# A minibinder against the putative RNase AF_2433

The starting design is a 63-residue minibinder that lays two helices and their connecting loop against a mostly helical face of AF_2433, a putative RNase from Archaeoglobus fulgidus. All structures and outcomes here come from prediction, not measurement.

Target sequence: MRRERYLEKIEYIVEALSEIPERVKTPIEVSGVFYNLLTSIESAMDISAMLVKDLGGRVEDDYSNVEMLKELGIIDEELAEGLKKCNGLRNWLVHRYNRVDKELVLSSVEEVKALLLKFIQRVEDVLEKIEP

Starting binder: GIEELEKEIQRLQFELAFEHGRPEVGKKLMVKAQKFDKIKAGGPTEEQLRELIKELKEMIAAQ

Folding the sequences together gives this model.
Amino acid sequence: MRRERYLEKIEYIVEALSEIPERVKTPIEVSGVFYNLLTSIESAMDISAMLVKDLGGRVEDDYSNVEMLKELGIIDEELAEGLKKCNGLRNWLVHRYNRVDKELVLSSVEEVKALLLKFIQRVEDVLEKIEP
Amino acid sequence: GIEELEKEIQRLQFELAFEHGRPEVGKKLMVKAQKFDKIKAGGPTEEQLRELIKELKEMIAAQ
């Protein structure tokens, strides 16, 4: 069932976000935060692609898939813009992991968490309507 | 000084990556990030860092 694949991705995001500590002091903790940010955002981009496909759209890159969800009325402009920012951060971190200013990345954690949790709630609402 | 200019470059790069993270911006940003790496490895001068800051600010202004 397709719903089970969505729920697996959602569960991963929730777990990854829950593993981010409130205070980060050590290099190991910083690496854990980066990993959990990267993987939670990747899972959200996977969900976006799955929704585009299931709603009859053409799956493209992650940025375009988010834009398509907005065009389809699945997410509003504020959430779409937030997800595009998350995608930009993920792409930057993937290529620059050991060269970024760690404090700048850490400063984005609360915004990313809020955006991803809002996206998860929206996805759950959409799934209830199309797969009751 | 050098350290201060390097921190400003990192701040501008992060802004481009997070606040202006369209794919085409990301590609241009990566080119600038590689330039920054080479400048640092070769012993950066304030002139080189200020020039890069100008380039990054121009990218932000174009958004």

On the binder's first helix, Phe14 and Phe18 cover a largely hydrophobic patch around target Leu89. Both helices contact target Trp92, while binder Glu19 and Asp37 form salt bridges. Every substitution below is in the binder.

## The loop and the hydrophobic patch

Q: Gly21 grazes target Tyr63, Lys84 and Gly88, and Lys35 has no stable partner on the target. What do G21P and K35R do?

A: They are expected to enhance affinity, and this variant becomes the running best. Pro21 rests against target Lys84 and Lys85 and may stiffen the loop. Arg35 makes no lasting contact, though neither substitution is tested alone.

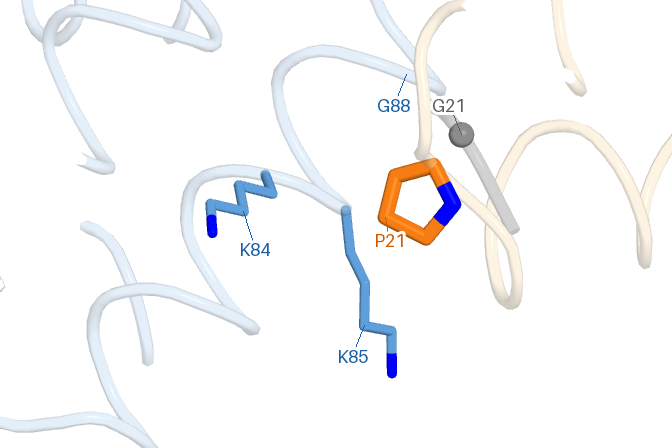
G21P beside target Lys84, Lys85 and Gly88, with the old residue gray, the new one orange and the target's residues blue. In every panel, a dashed line is a polar contact in that particular model; the text follows the consensus of the predictions, so the two can differ.

Q: Phe14 touches target Leu89, Leu104 and Val105, while Met30 meets target Trp92 and His95. How do F14M and M30Y fare?

A: The predicted effect is negative, so both are dropped. Met14 keeps the same partners but may fill the patch less well than a ring, and Tyr30 loses target Trp92.

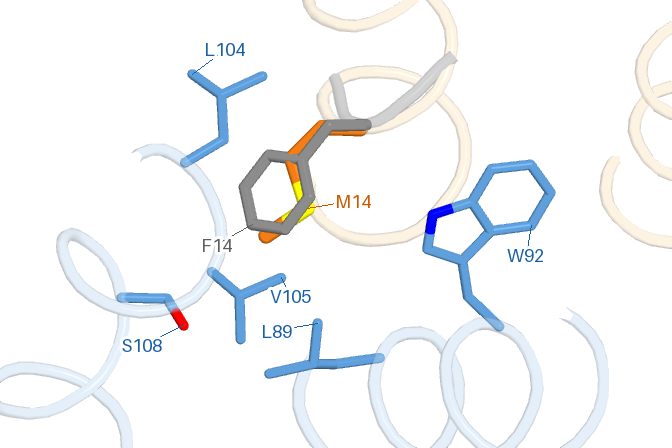
F14M among target Leu89, Trp92, Leu104 and Val105.

Q: Alongside Phe14, Phe18 contacts target Lys85, Leu89, Ser108, Glu111 and Val112. What follows from F14S with F18D?

A: Predicted affinity falls sharply. The binder can no longer be placed reliably, probably because small polar and charged groups cannot replace two rings on a hydrophobic surface.

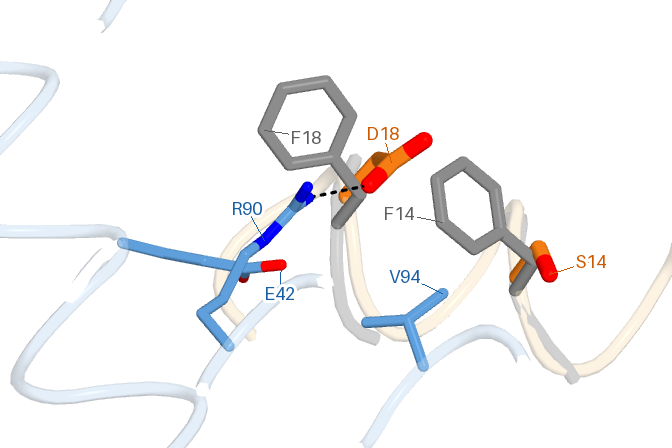
F14S and F18D with target Glu42, Arg90 and Val94, the earlier binder overlaid.

Q: What if F14L alters the ring on target Leu89, Leu104 and Val105, and P21W replaces the proline beside target Lys84 and Lys85?

A: The pair is expected to reduce affinity. Trp21 adds hydrogen bonds with target Tyr63 and Glu81, but Leu14 retains only target Leu104. Thinner hydrophobic packing may outweigh the loop's new contacts.

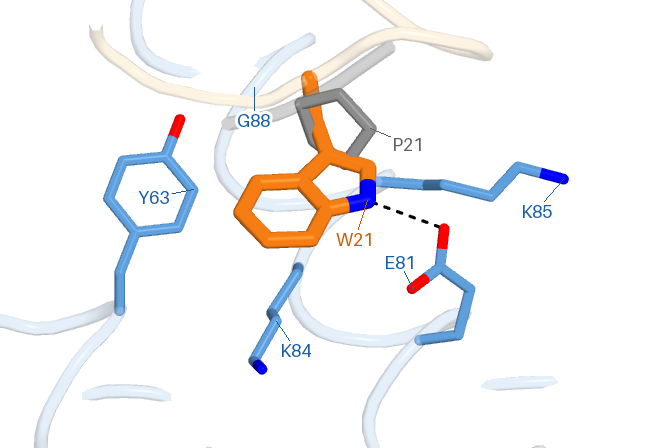
P21W with target Tyr63, Glu81, Lys84 and Lys85.

## Contacts along both helices

Q: Leu29 lies against target Trp92, and Asp37 forms salt bridges with target Arg96 and Arg99. What comes of L29Y and D37Q?

A: The predicted effect is strongly negative. Tyr29 only brushes target Gly88 and Trp92, and Gln37 touches target Tyr97. Losing both charge pairing and snug packing is the likely cost.

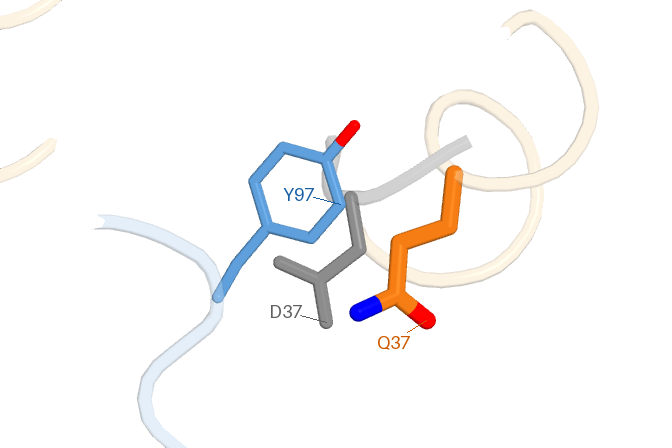
D37Q with target Tyr97, the earlier binder overlaid.

Q: Pro23 contacts target Tyr63, and Met30 contacts target Trp92 and His95. How does the design respond to P23Y and M30N?

A: Affinity is expected to drop steeply. Tyr23 reaches target Asp61 as well as Tyr63, but Asn30 seems too short and polar to hold the aromatic pair. Binder Ala33 also loses target Trp92.

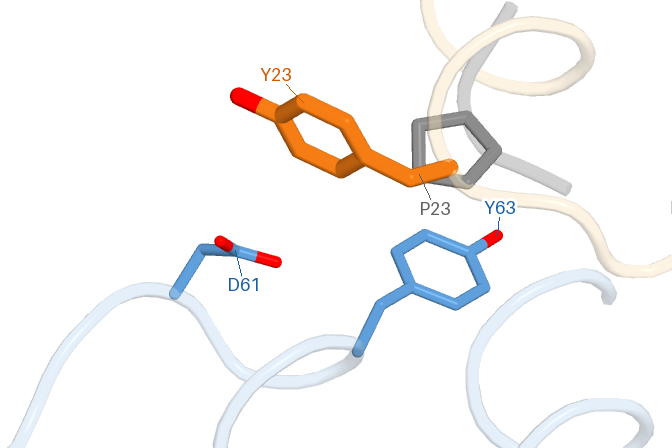
P23Y near target Asp61 and Tyr63.

Q: Ala17 sits on target Trp92, and Phe18 on the patch around target Leu89. What happens with A17Y and F18Y?

A: They are expected to reduce affinity greatly. Tyr17 hydrogen-bonds to target His95 and Tyr18 to target Glu111, yet position 18 loses target Val112, and Phe14 loses target Leu89 and Val105. The added bulk may disturb the hydrophobic fit.

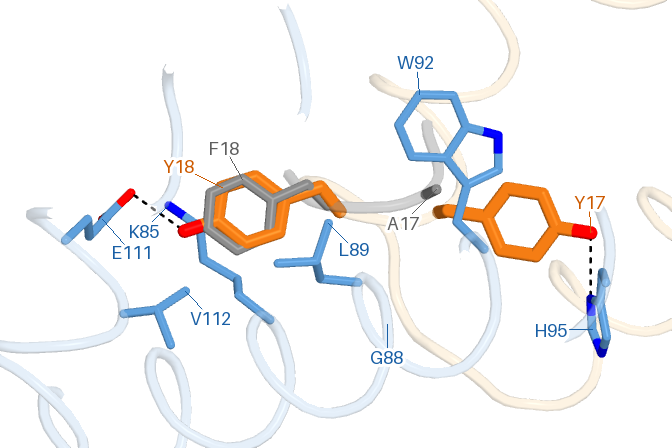
A17Y and F18Y among target Leu89, Trp92, His95, Glu111 and Val112.

Q: Glu19 pairs with target Lys85 but lies near the like-charged target Glu111. What does E19Y do when combined with F14L on the hydrophobic patch?

A: A large loss of affinity is predicted. Tyr19 trades the salt bridge for packing on target Lys85 and a hydrogen bond to Glu111, while Leu14 misses target Leu89. Both losses plausibly contribute.

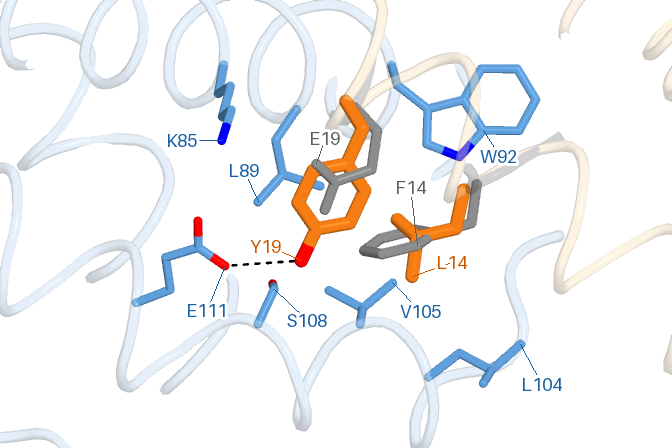
F14L and E19Y with target Lys85, Leu89, Leu104, Val105 and Glu111.

Q: Phe18 spans the patch from target Lys85 to Val112, and Met30 leans on target Trp92 and His95. What about F18K with M30Q?

A: The predicted effect is negative. Gln30 keeps both partners, while Lys18 exchanges broad packing for a salt bridge with target Glu111, which probably cannot repay the lost burial.

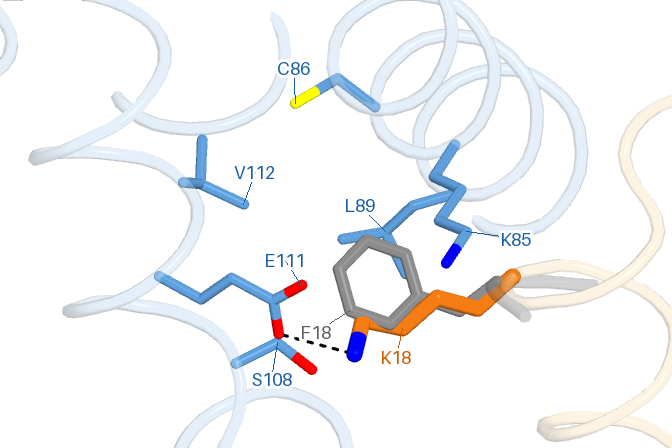
F18K among target Lys85, Leu89, Glu111 and Val112.

Q: F18E changes that same ring, and P23I changes the proline on target Tyr63. What results?

A: Modelled affinity is far lower, and no dependable binding arrangement emerges. A carboxylate facing hydrophobic residues and target Glu111 is a plausible cause, although Ile23 may contribute.

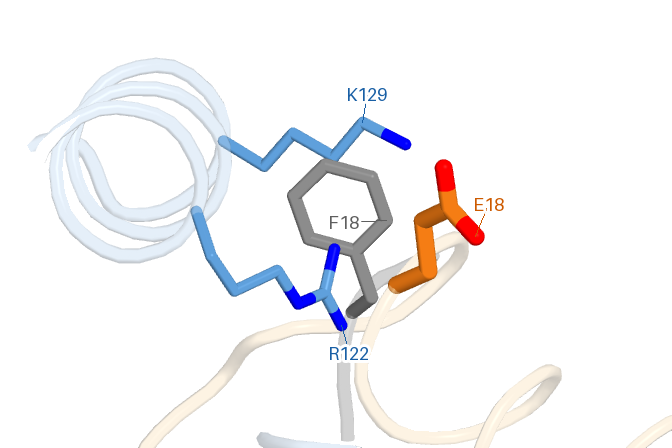
F18E with target Arg122 and Lys129, the earlier binder overlaid.

## Around target Trp92 and the interface edges

Q: Gln10 touches target Asp101 and hydrogen-bonds to the backbone of target Arg99, while Gln13 lies on target Trp92. What do Q10N and Q13M bring?

A: The predicted effect is positive, and both join the running best. Asn10 keeps target Asp101 without the hydrogen bond, and Met13 stays on target Trp92. Methionine may suit the indole ring better, but the two effects cannot be separated.

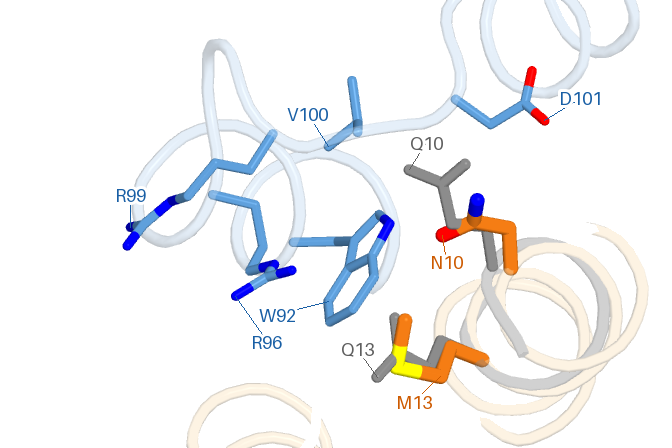
Q10N and Q13M with target Trp92, Arg99 and Asp101.

Q: His20 has no persistent target contact, and Pro21 meets target Lys84 and Lys85. How do H20Y and P21G compare?

A: This variant is expected to reduce affinity. Tyr20 finds no stable partner and Gly21 only skims the surface, which supports the idea that proline helps through packing or rigidity.

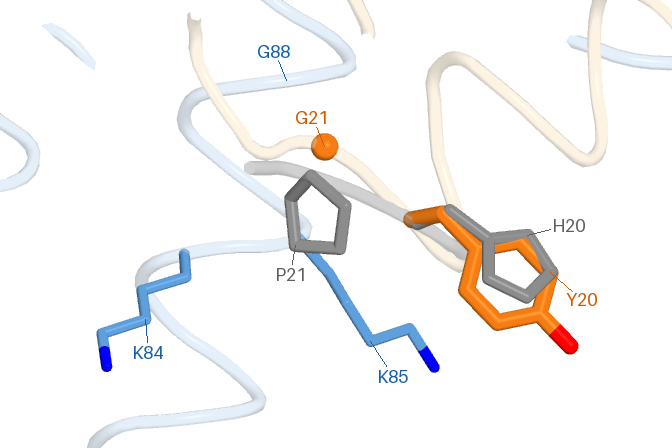
H20Y and P21G near target Lys84, Lys85 and Gly88.

Q: Ala17 contacts target Trp92, while Gln34 hardly reaches target Arg96. What is the effect of A17M and Q34E?

A: Predicted affinity is essentially unchanged, so the running best stands. Met17 adds target Gly88 and Leu89, perhaps offset by Phe14 losing target Leu89 and Phe18 losing target Val112. Glu34 stays peripheral.

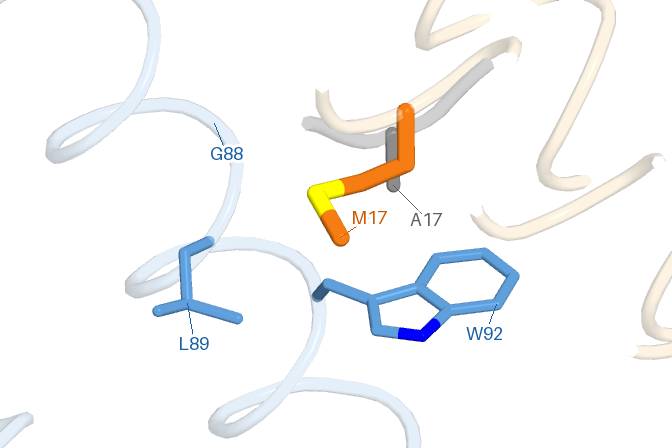
A17M beside target Gly88, Leu89 and Trp92.

Q: Glu19 bridges to target Lys85, and Ala33 nestles against target Trp92 and Arg96. Where do E19W and A33S lead?

A: The predicted effect is strongly negative. Ser33 hydrogen-bonds to target His95 and Arg96, but Trp19 touches target Lys85 without pairing charges, and Met30 loses target Trp92. The new bonds apparently fail to compensate.

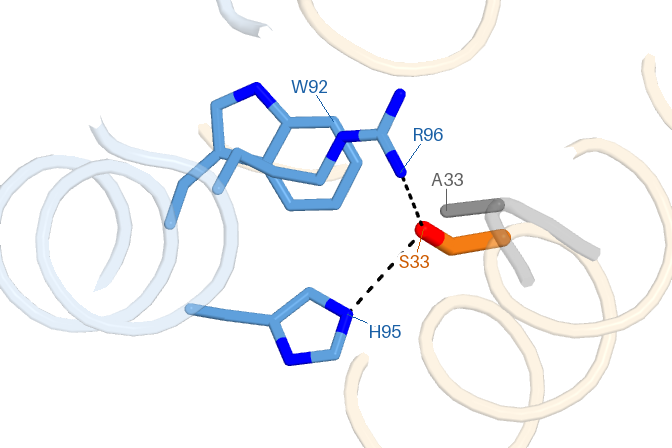
A33S with target Trp92, His95 and Arg96.

Q: With Pro23 on target Tyr63 and Met30 on target Trp92 and His95, what do P23F and M30L change?

A: They are expected to reduce affinity markedly. Leu30 keeps both partners, whereas Phe23 only grazes target Asp61 and Tyr63. The contacts hardly explain so large an effect; proline may help shape the start of the second helix.

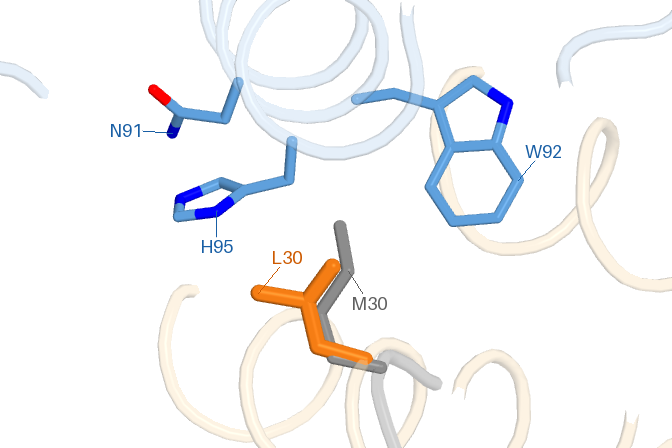
M30L beside target Asn91, Trp92 and His95.

Q: Asn10 rests on target Asp101, and Gln34 brushes target Arg96. How do N10E and Q34D perform?

A: The predicted effect is neutral, and neither is kept. Glu10 forms a salt bridge with target Arg96, and Asp34 hydrogen-bonds to target His95. Repulsion may cancel these gains, as Glu10 lies near target Asp101 and binder Lys40 near target Arg96.

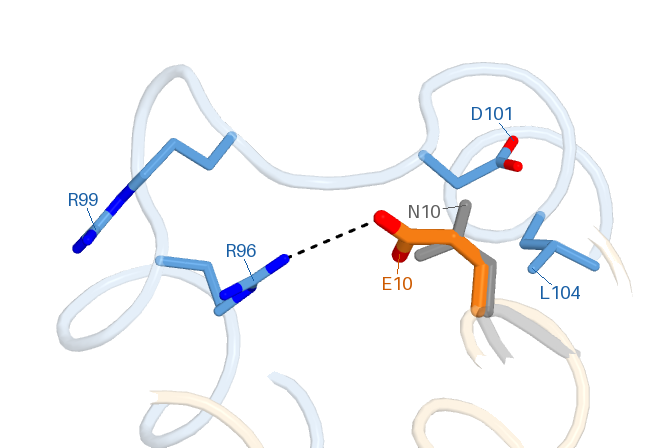
N10E with target Arg96, Arg99 and Asp101.

Q: Arg11 lightly touches target Leu104, and Gly26 makes no consistent contact. What follows from R11K and G26F?

A: They are expected to enhance affinity slightly, giving a new running best. Lys11 remains marginal, while Phe26 settles on target Asn91, Trp92 and His95, and Phe14 gains target Trp92. Fuller enclosure of that tryptophan is a plausible reason.

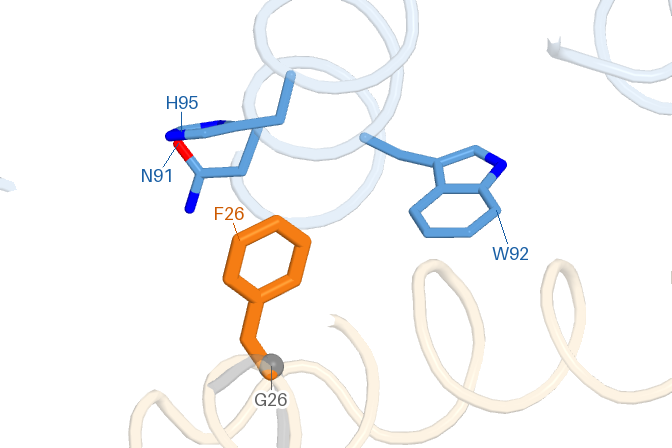
G26F with target Asn91, Trp92 and His95.

Q: Phe18 covers the patch around target Leu89, and Ala33 adjoins target Trp92 and Arg96. What do F18W and A33W do?

A: Predicted affinity falls a long way. Trp18 keeps the same partners, but Trp33 meets target His95 and Arg96, and both it and Met13 lose target Trp92. Binder Lys40 also nears target Arg96 and Arg99, suggesting that the larger rings shift the fit.

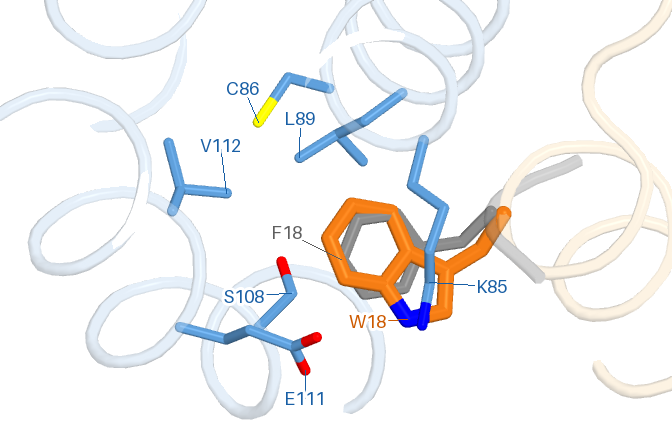
F18W among target Lys85, Leu89, Ser108, Glu111 and Val112.

## The whole interface

The best design overall carries G21P, K35R, Q10N, Q13M, R11K and G26F. Its interface is modelled with confidence, and its predicted binding is far better than that of the starting design.

Final binder: GIEELEKEINKLMFELAFEHPRPEVFKKLMVKAQRFDKIKAGGPTEEQLRELIKELKEMIAAQ

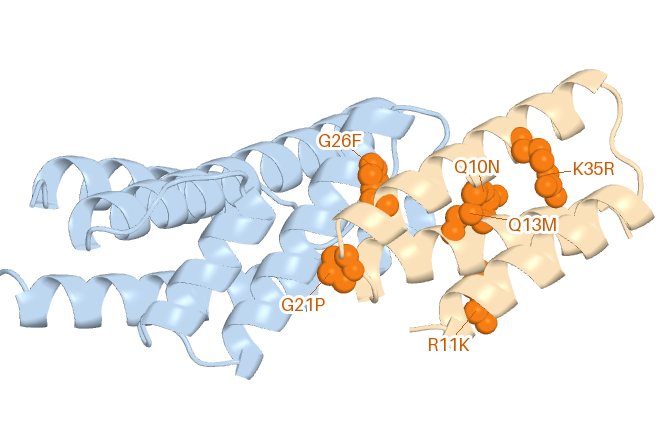
The final complex, with the target pale blue, the binder pale orange and side chains that differ from the start as orange spheres.

The predictions favor phenylalanines at binder positions 14 and 18, covering target Leu89, Leu104, Val105 and Val112. They also favor a nonpolar enclosure for target Trp92, built from binder Met13, Phe26, Leu29 and Met30 with small alanines at 17 and 33, although methionine appears tolerated at 17. Acidic residues at 19 and 37 complement target Lys85, Arg96 and Arg99, and prolines at 21 and 23 suit the turn between the helices.

Because substitutions come in pairs, lessons about single positions remain inferences. Still, the predictions argue against replacing either of the phenylalanines at 14 and 18, removing the salt bridges, or placing large rings at 17, 23 or 33. Extra hydrogen bonds do not rescue the variants that give up this packing or charge pairing.